The target was a Tsi6 family immunity protein from Gammaproteobacteria.

Target sequence: MDTAQQIEWAAKQVEALPHELSWRTSVLRQLQYCQAVLSGTEPPERLEELTMGIIAVRELEGWQPEELPSTISAVQYELQQRYLPYAAKVRLGIHRRT

Starting nanobody, numbered sequentially along the chain: QVQLQESGGGLVQAGGSLRLSCAASGNIFSGSLMGWYRQAPGKEREFVAAIQYNGITSYADSVKGRFTISRDNAKNTVYLQMNSLKPEDTAVYYCASVGFRYWGQGTQVTVSS

All structures and binding effects described here are model predictions, and experiments might show something different.

## Mutant 1: V98T

The replacement V98T, in CDR3 of the nanobody, was predicted to weaken binding. Val98 had rested against the target's Val57, Ser70 and Ser73, whereas the mutant could not be placed reliably. Threonine is close to valine in size, so the likely cost was putting a hydroxyl where a methyl group had been. The starting design remained the baseline, the best design so far.

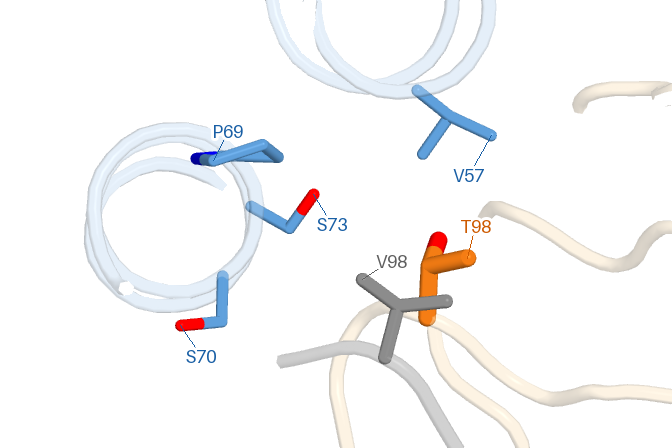
V98T, with the old side chain in gray, the new one in orange and target residues Val57, Pro69, Ser70 and Ser73 in blue. Each close-up shows one of several predicted models, with close polar atoms joined by dashes; the text goes by what most predictions agree on, which may be fewer bonds.

## Mutant 2: L33P and R101S

With L33P in CDR1 and R101S in CDR3, the modelled interface deteriorated. Leu33 had covered the target's Gly53, Ile54 and Val57, and Arg101 had hydrogen-bonded to its Ser70. No dependable pose emerged, and shortening either side chain could have been responsible.

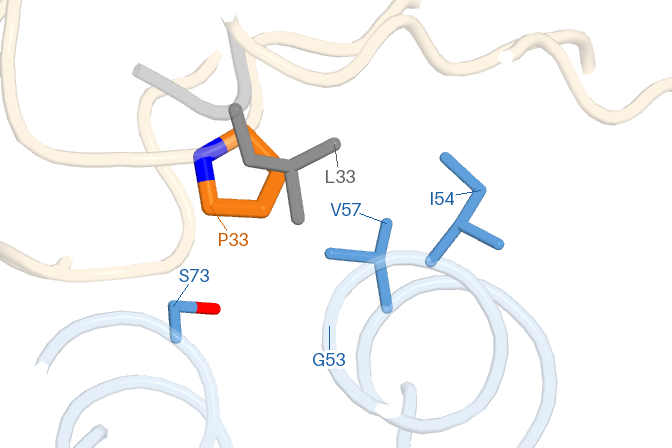
L33P beside target residues Gly53, Ile54, Val57 and Ser73.

## Mutant 3: S30L

The CDR1 replacement S30L was predicted to strengthen binding. Ser30 had touched the target's Ile94 and hydrogen-bonded to its His95 backbone. Leu30 made no persistent contact, although the binder's Ser32 now met the target's Tyr77. The loop may have settled differently, but the contacts do not clearly explain the gain. S30L was carried forward in the new baseline.

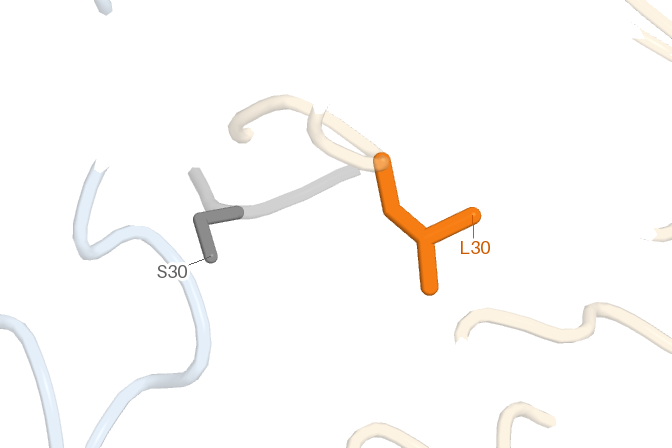
S30L, with the old binder superimposed on the new pose.

## Mutant 4: Q52L

In CDR2, Q52L was expected to hurt binding greatly. Gln52 had formed a hydrogen bond with the backbone of the target's Leu50. A leucine side chain cannot supply that bond, which may be why the mutant had no reliable binding pose.

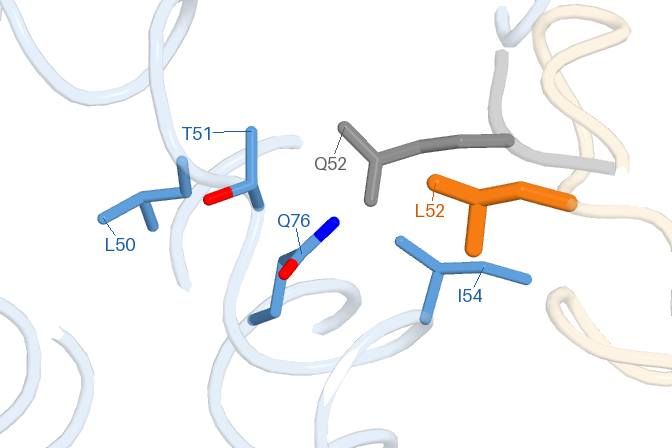
Q52L near target residues Leu50, Thr51, Ile54 and Gln76.

## Mutant 5: S32Y

The modelled interface deteriorated sharply with S32Y in CDR1. The small Ser32 had lain against the target's Tyr77, and the mutant gave no convincing complex. There was probably too little room for another aromatic ring.

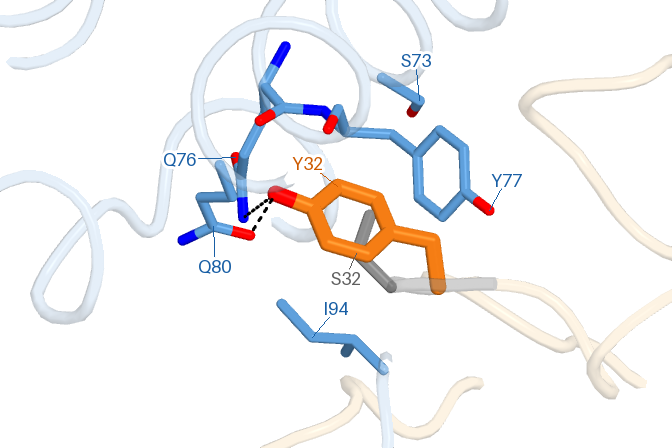
S32Y among target residues Ser73, Gln76, Tyr77, Gln80 and Ile94.

## Mutant 6: L33R and G99S

Together, L33R in CDR1 and G99S in CDR3 were predicted to weaken binding severely. Leu33 had covered the target's nonpolar patch at Gly53, Ile54 and Val57, while Gly99 had only grazed its Ser70, Ser73 and Ala74. The mutant's position was uncertain. A charge on that patch is a plausible cause, although the two replacements were not separated.

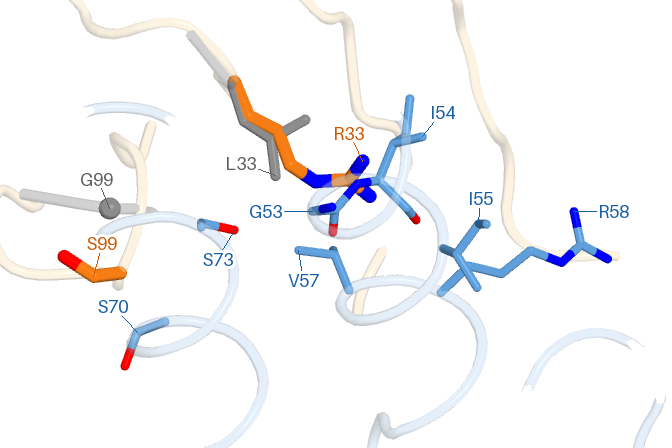
L33R and G99S overlaid on the baseline pose, with target residues including Ile54, Val57, Ser70 and Ser73.

## Mutant 7: S32D and A50T

Pairing S32D in CDR1 with A50T in CDR2 was expected to hurt substantially. Ser32 had contacted the target's Tyr77, and Ala50 its Ile54, but no trustworthy pose remained. Either a carboxylate beside the aromatic ring or a branched side chain crowding the isoleucine might account for this.

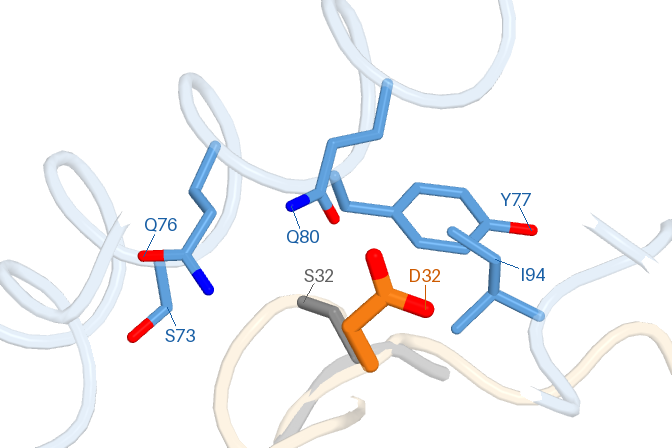
S32D overlaid on the baseline pose, near target residues including Gln76, Tyr77 and Gln80.

## Mutant 8: R101P

The CDR3 replacement R101P made the modelled interface deteriorate markedly. Arg101 had leaned on the target's Ser70 and hydrogen-bonded to it, whereas the mutant had no well-defined placement. Proline donates no hydrogen bonds and restricts the backbone, so both the contact and the loop's shape may have suffered.

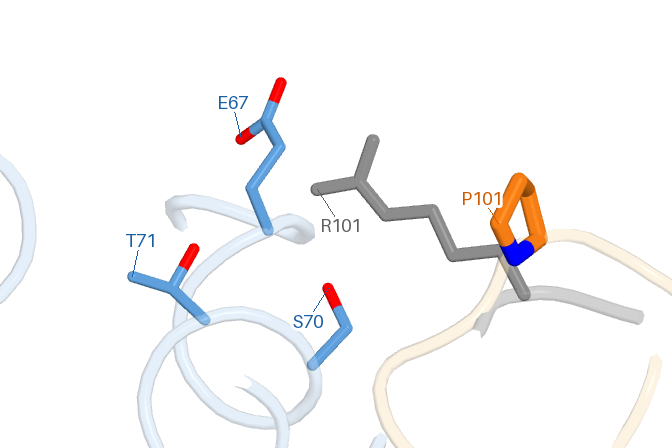
R101P beside target residues Glu67, Ser70 and Thr71.

## Mutant 9: G31R and L33R

Two CDR1 replacements, G31R and L33R, were predicted to weaken binding greatly. Gly31 had brushed the target's Tyr77 and Ile94, and Leu33 had occupied the nonpolar patch around the target's Ile54. The complex could no longer be modelled with confidence. Two long, charged side chains were presumably hard to accommodate, though their individual shares are unknown.

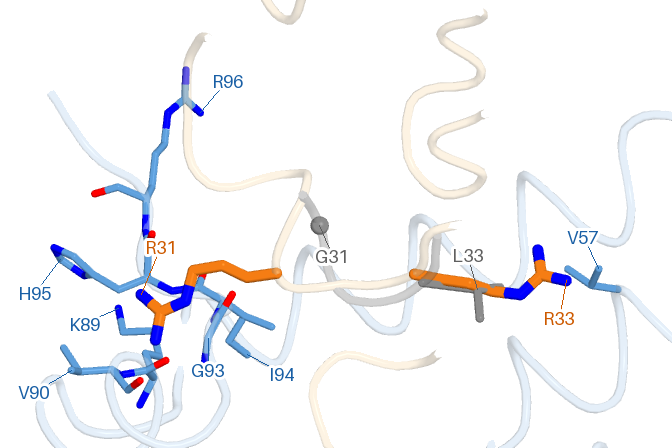
G31R and L33R overlaid on the baseline pose, with target residues including Val57, Ile94, His95 and Arg96.

## Mutant 10: L33Q

On its own, L33Q was expected to hurt binding severely. Leu33's contacts with the target's Gly53, Ile54 and Val57 gave way to an uncertain pose. Because the polar amide was the only change, this result suggests that position 33 needs a well-fitting hydrophobic side chain, consistent with the proline and arginine double mutants.

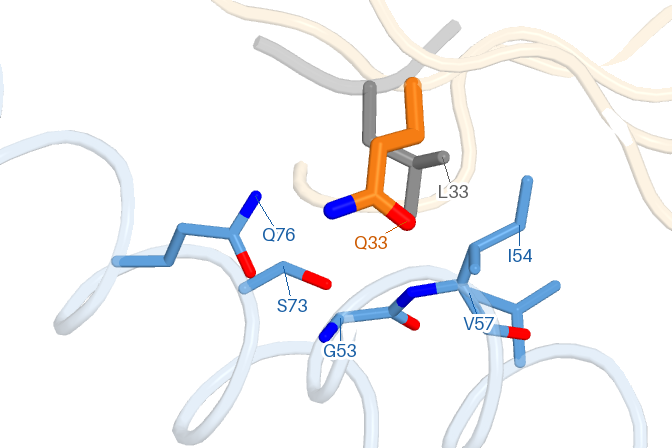
L33Q facing target residues Gly53, Ile54, Val57, Ser73 and Gln76.

## Mutant 11: V98G

With V98G in CDR3, the modelled interface deteriorated steeply. Val98 had touched the target's Val57 and Ser70, and no reliable arrangement was found without its side chain. Glycine probably left a gap and loosened the loop. As with threonine, losing nonpolar surface here appeared costly.

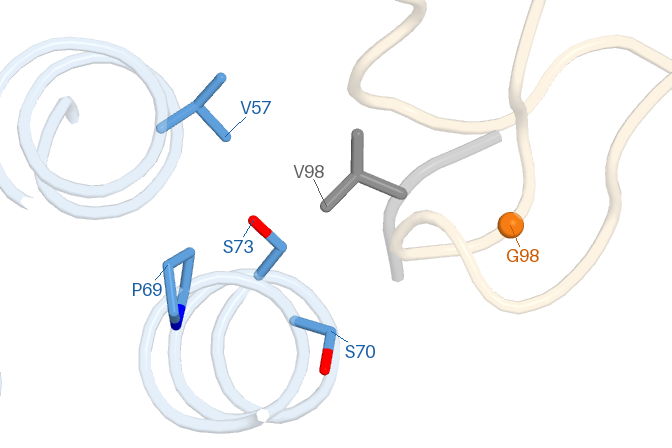
V98G overlaid on the baseline pose, beside target residues Val57, Pro69, Ser70 and Ser73.

## Mutant 12: F29H and G31L

The CDR1 pair F29H and G31L left predicted binding essentially unchanged. Phe29 had rested on the target's Arg97, whereas His29 hydrogen-bonded to its Tyr77 and touched its Ile94 and Arg96. Leu31 kept none of glycine's faint contacts.

Elsewhere, the binder's Ser32 exchanged its contact with target Tyr77 for a hydrogen bond to the target's Leu92 backbone, and the binder's Tyr53 reached target Arg91 and Gly93. However, Gln52 and Tyr53 lost their bonds to the target backbone at Leu50 and Glu48, respectively. Gains and losses apparently cancelled, and the baseline still carried S30L alone.

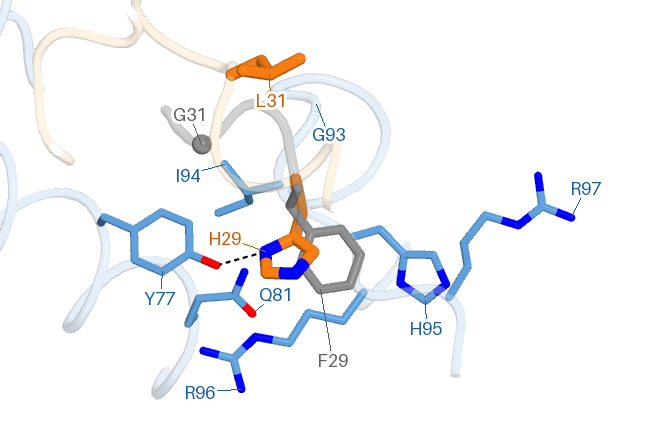
F29H and G31L near target residues including Tyr77, Ile94, Arg96 and Arg97.

## Mutant 13: Y53R

The CDR2 replacement Y53R was predicted to weaken binding considerably. Tyr53 had nestled among the target's Glu48, Gln80, Leu92 and Ile94, hydrogen-bonding to Gln80 and the Glu48 backbone. The mutant lacked a credible pose. Arginine can also donate hydrogen bonds, but it probably could not reproduce the ring's fit against nonpolar neighbours.

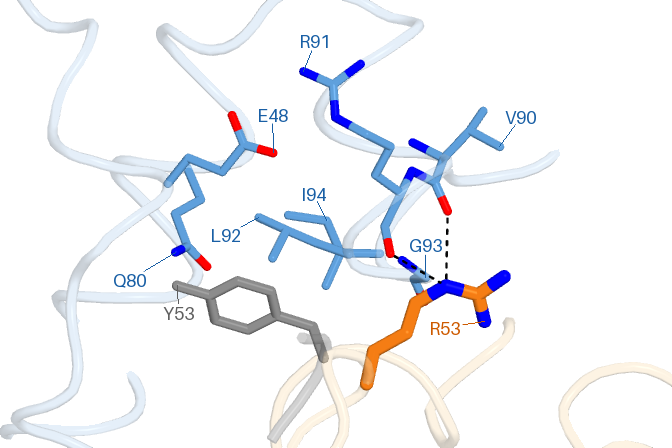
Y53R among target residues including Glu48, Gln80, Leu92 and Ile94.

## Mutant 14: V98F and G99P

With V98F and G99P in CDR3, the modelled interface improved greatly. Where valine had met the target's Val57 and Ser70, Phe98 lay against its Val57 and Glu61. Where glycine had only skimmed the surface, Pro99 sat against the target's Ser73, Ala74 and Tyr77.

The binder's Tyr37 and Gln52 also gained hydrogen bonds to the target backbone at Val57 and Ile54, while its Ser32, Ile56 and Ser58 lost contacts with target Tyr77, Ile54 and Arg58, respectively. A fuller, stiffer CDR3 plausibly fitted the helices better, though this mutant alone could not apportion the credit. Both replacements joined S30L in the baseline.

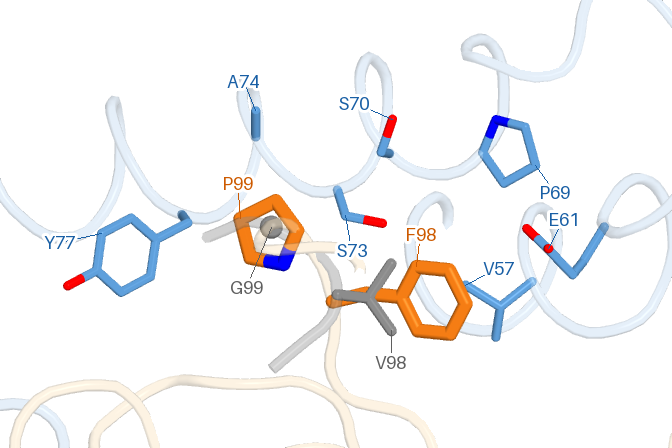
V98F and G99P against target residues including Val57, Glu61, Ser73, Ala74 and Tyr77.

## Mutant 15: F98V and F100D

Combining F98V and F100D in CDR3 was expected to hurt greatly. Phe98 had contacted the target's Val57 and Glu61, and Phe100 its Tyr77. Without these two rings, the binder could not be positioned reliably. Reduced bulk at position 98, a charge at position 100, or both may have been responsible.

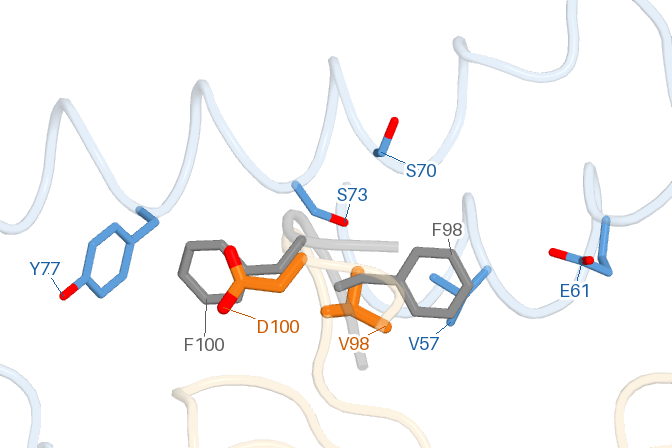
F98V and F100D with target residues Val57, Glu61, Ser70, Ser73 and Tyr77.

## Mutant 16: P99A

The CDR3 replacement P99A was predicted to weaken binding. Ala99 retained proline's contacts with the target's Ser73 and Ala74 but missed Tyr77. The binder's Tyr37 lost its hold on target Val57 and Glu61, and Gln52 lost its bond to the target's Ile54 backbone. New contacts from the binder's Asn27 and Phe47 to target Arg97 and Glu61 evidently did not compensate. Proline, which stayed in the baseline, seemed to contribute through its ring's reach, its rigidity or both.

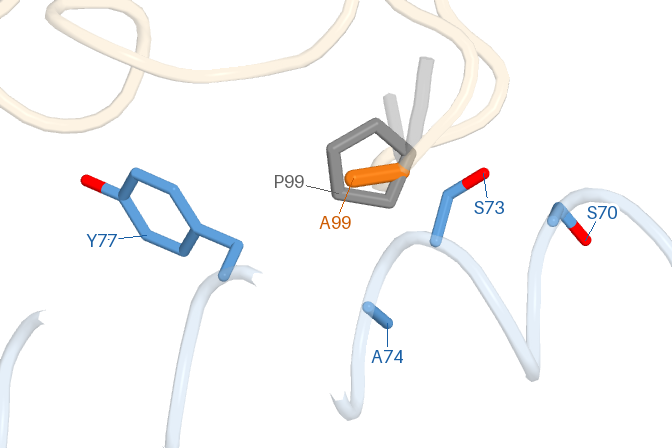
P99A beside target residues Ser70, Ser73, Ala74 and Tyr77.

## Mutant 17: L30I

In CDR1, L30I was expected to help binding. In the current baseline Leu30 touched the target's His95, whereas Ile30 lay against its Ile94. The two side chains are isomers, so the different branching probably allowed a better hydrophobic match with this target loop. Ile30 was carried forward.

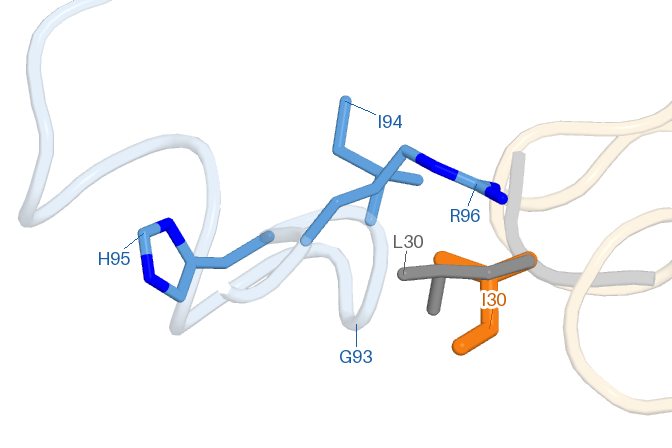
L30I next to target residues Gly93, Ile94, His95 and Arg96.

## Mutant 18: F98L

With F98L in CDR3, the modelled interface deteriorated sharply. Leu98 still touched the target's Val57 but, unlike phenylalanine, did not reach its Glu61. In the binder's framework, Tyr37 lost its bond to the target's Val57 backbone and Trp103 lost contact with target Glu61, although Phe47 gained a contact with Val57. Hydrophobicity alone thus appeared insufficient, and the broad ring may have supported the neighbouring contacts. The baseline kept Phe98.

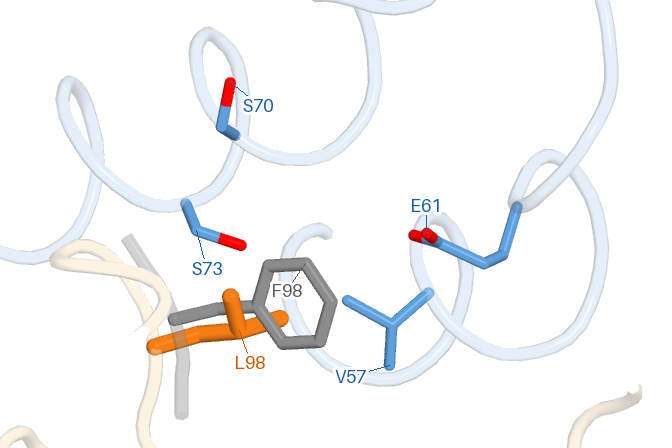
F98L near target residues Val57, Glu61, Ser70 and Ser73.

## The resulting design

Mutant 17 was the best design overall. It differed from the start by S30I, V98F and G99P, had a confidently modelled interface and was predicted to bind far better.

Final sequence: QVQLQESGGGLVQAGGSLRLSCAASGNIFIGSLMGWYRQAPGKEREFVAAIQYNGITSYADSVKGRFTISRDNAKNTVYLQMNSLKPEDTAVYYCASFPFRYWGQGTQVTVSS

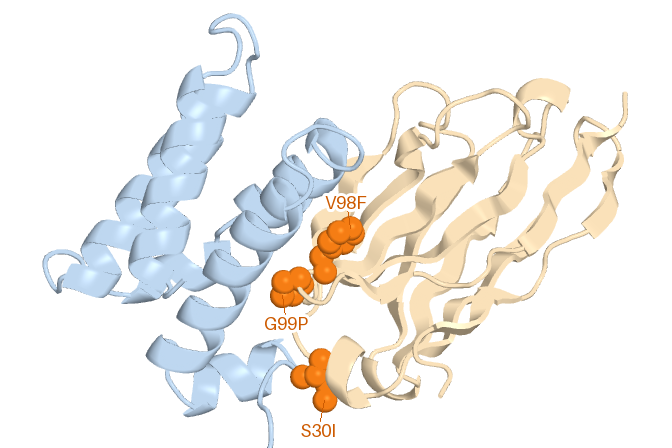
The whole final complex, with the target in pale blue, the binder in pale orange and the side chains that differ from the start as orange spheres.

## What this target wants from a binder

The predictions favor close-fitting nonpolar side chains against the target's helices. The binder's Leu33 covered target Gly53, Ile54 and Val57, its aromatic Phe98 spanned target Val57 and Glu61, and its Pro99 fitted against target Ser73, Ala74 and Tyr77, with Phe100 also meeting that tyrosine. At binder position 30, isoleucine was preferred, beside the target's Ile94.

Around this core, the predictions favor keeping the binder's hydrogen-bonding residues: Gln52 for the target's Leu50 backbone and Gln76, Tyr53 for its Gln80 and nearby nonpolar residues, and Arg101, which in the final model joined the framework's Arg45 in forming salt bridges with target Glu61.

They argue against polar side chains at binder position 33, smaller or more polar ones at 98, alanine at 99, a bulky ring at 32, leucine at 52, arginine at 53 and proline at 101. New charges at positions 31, 32, 33 and 100 also accompanied large predicted losses, although each was seen only alongside a second replacement.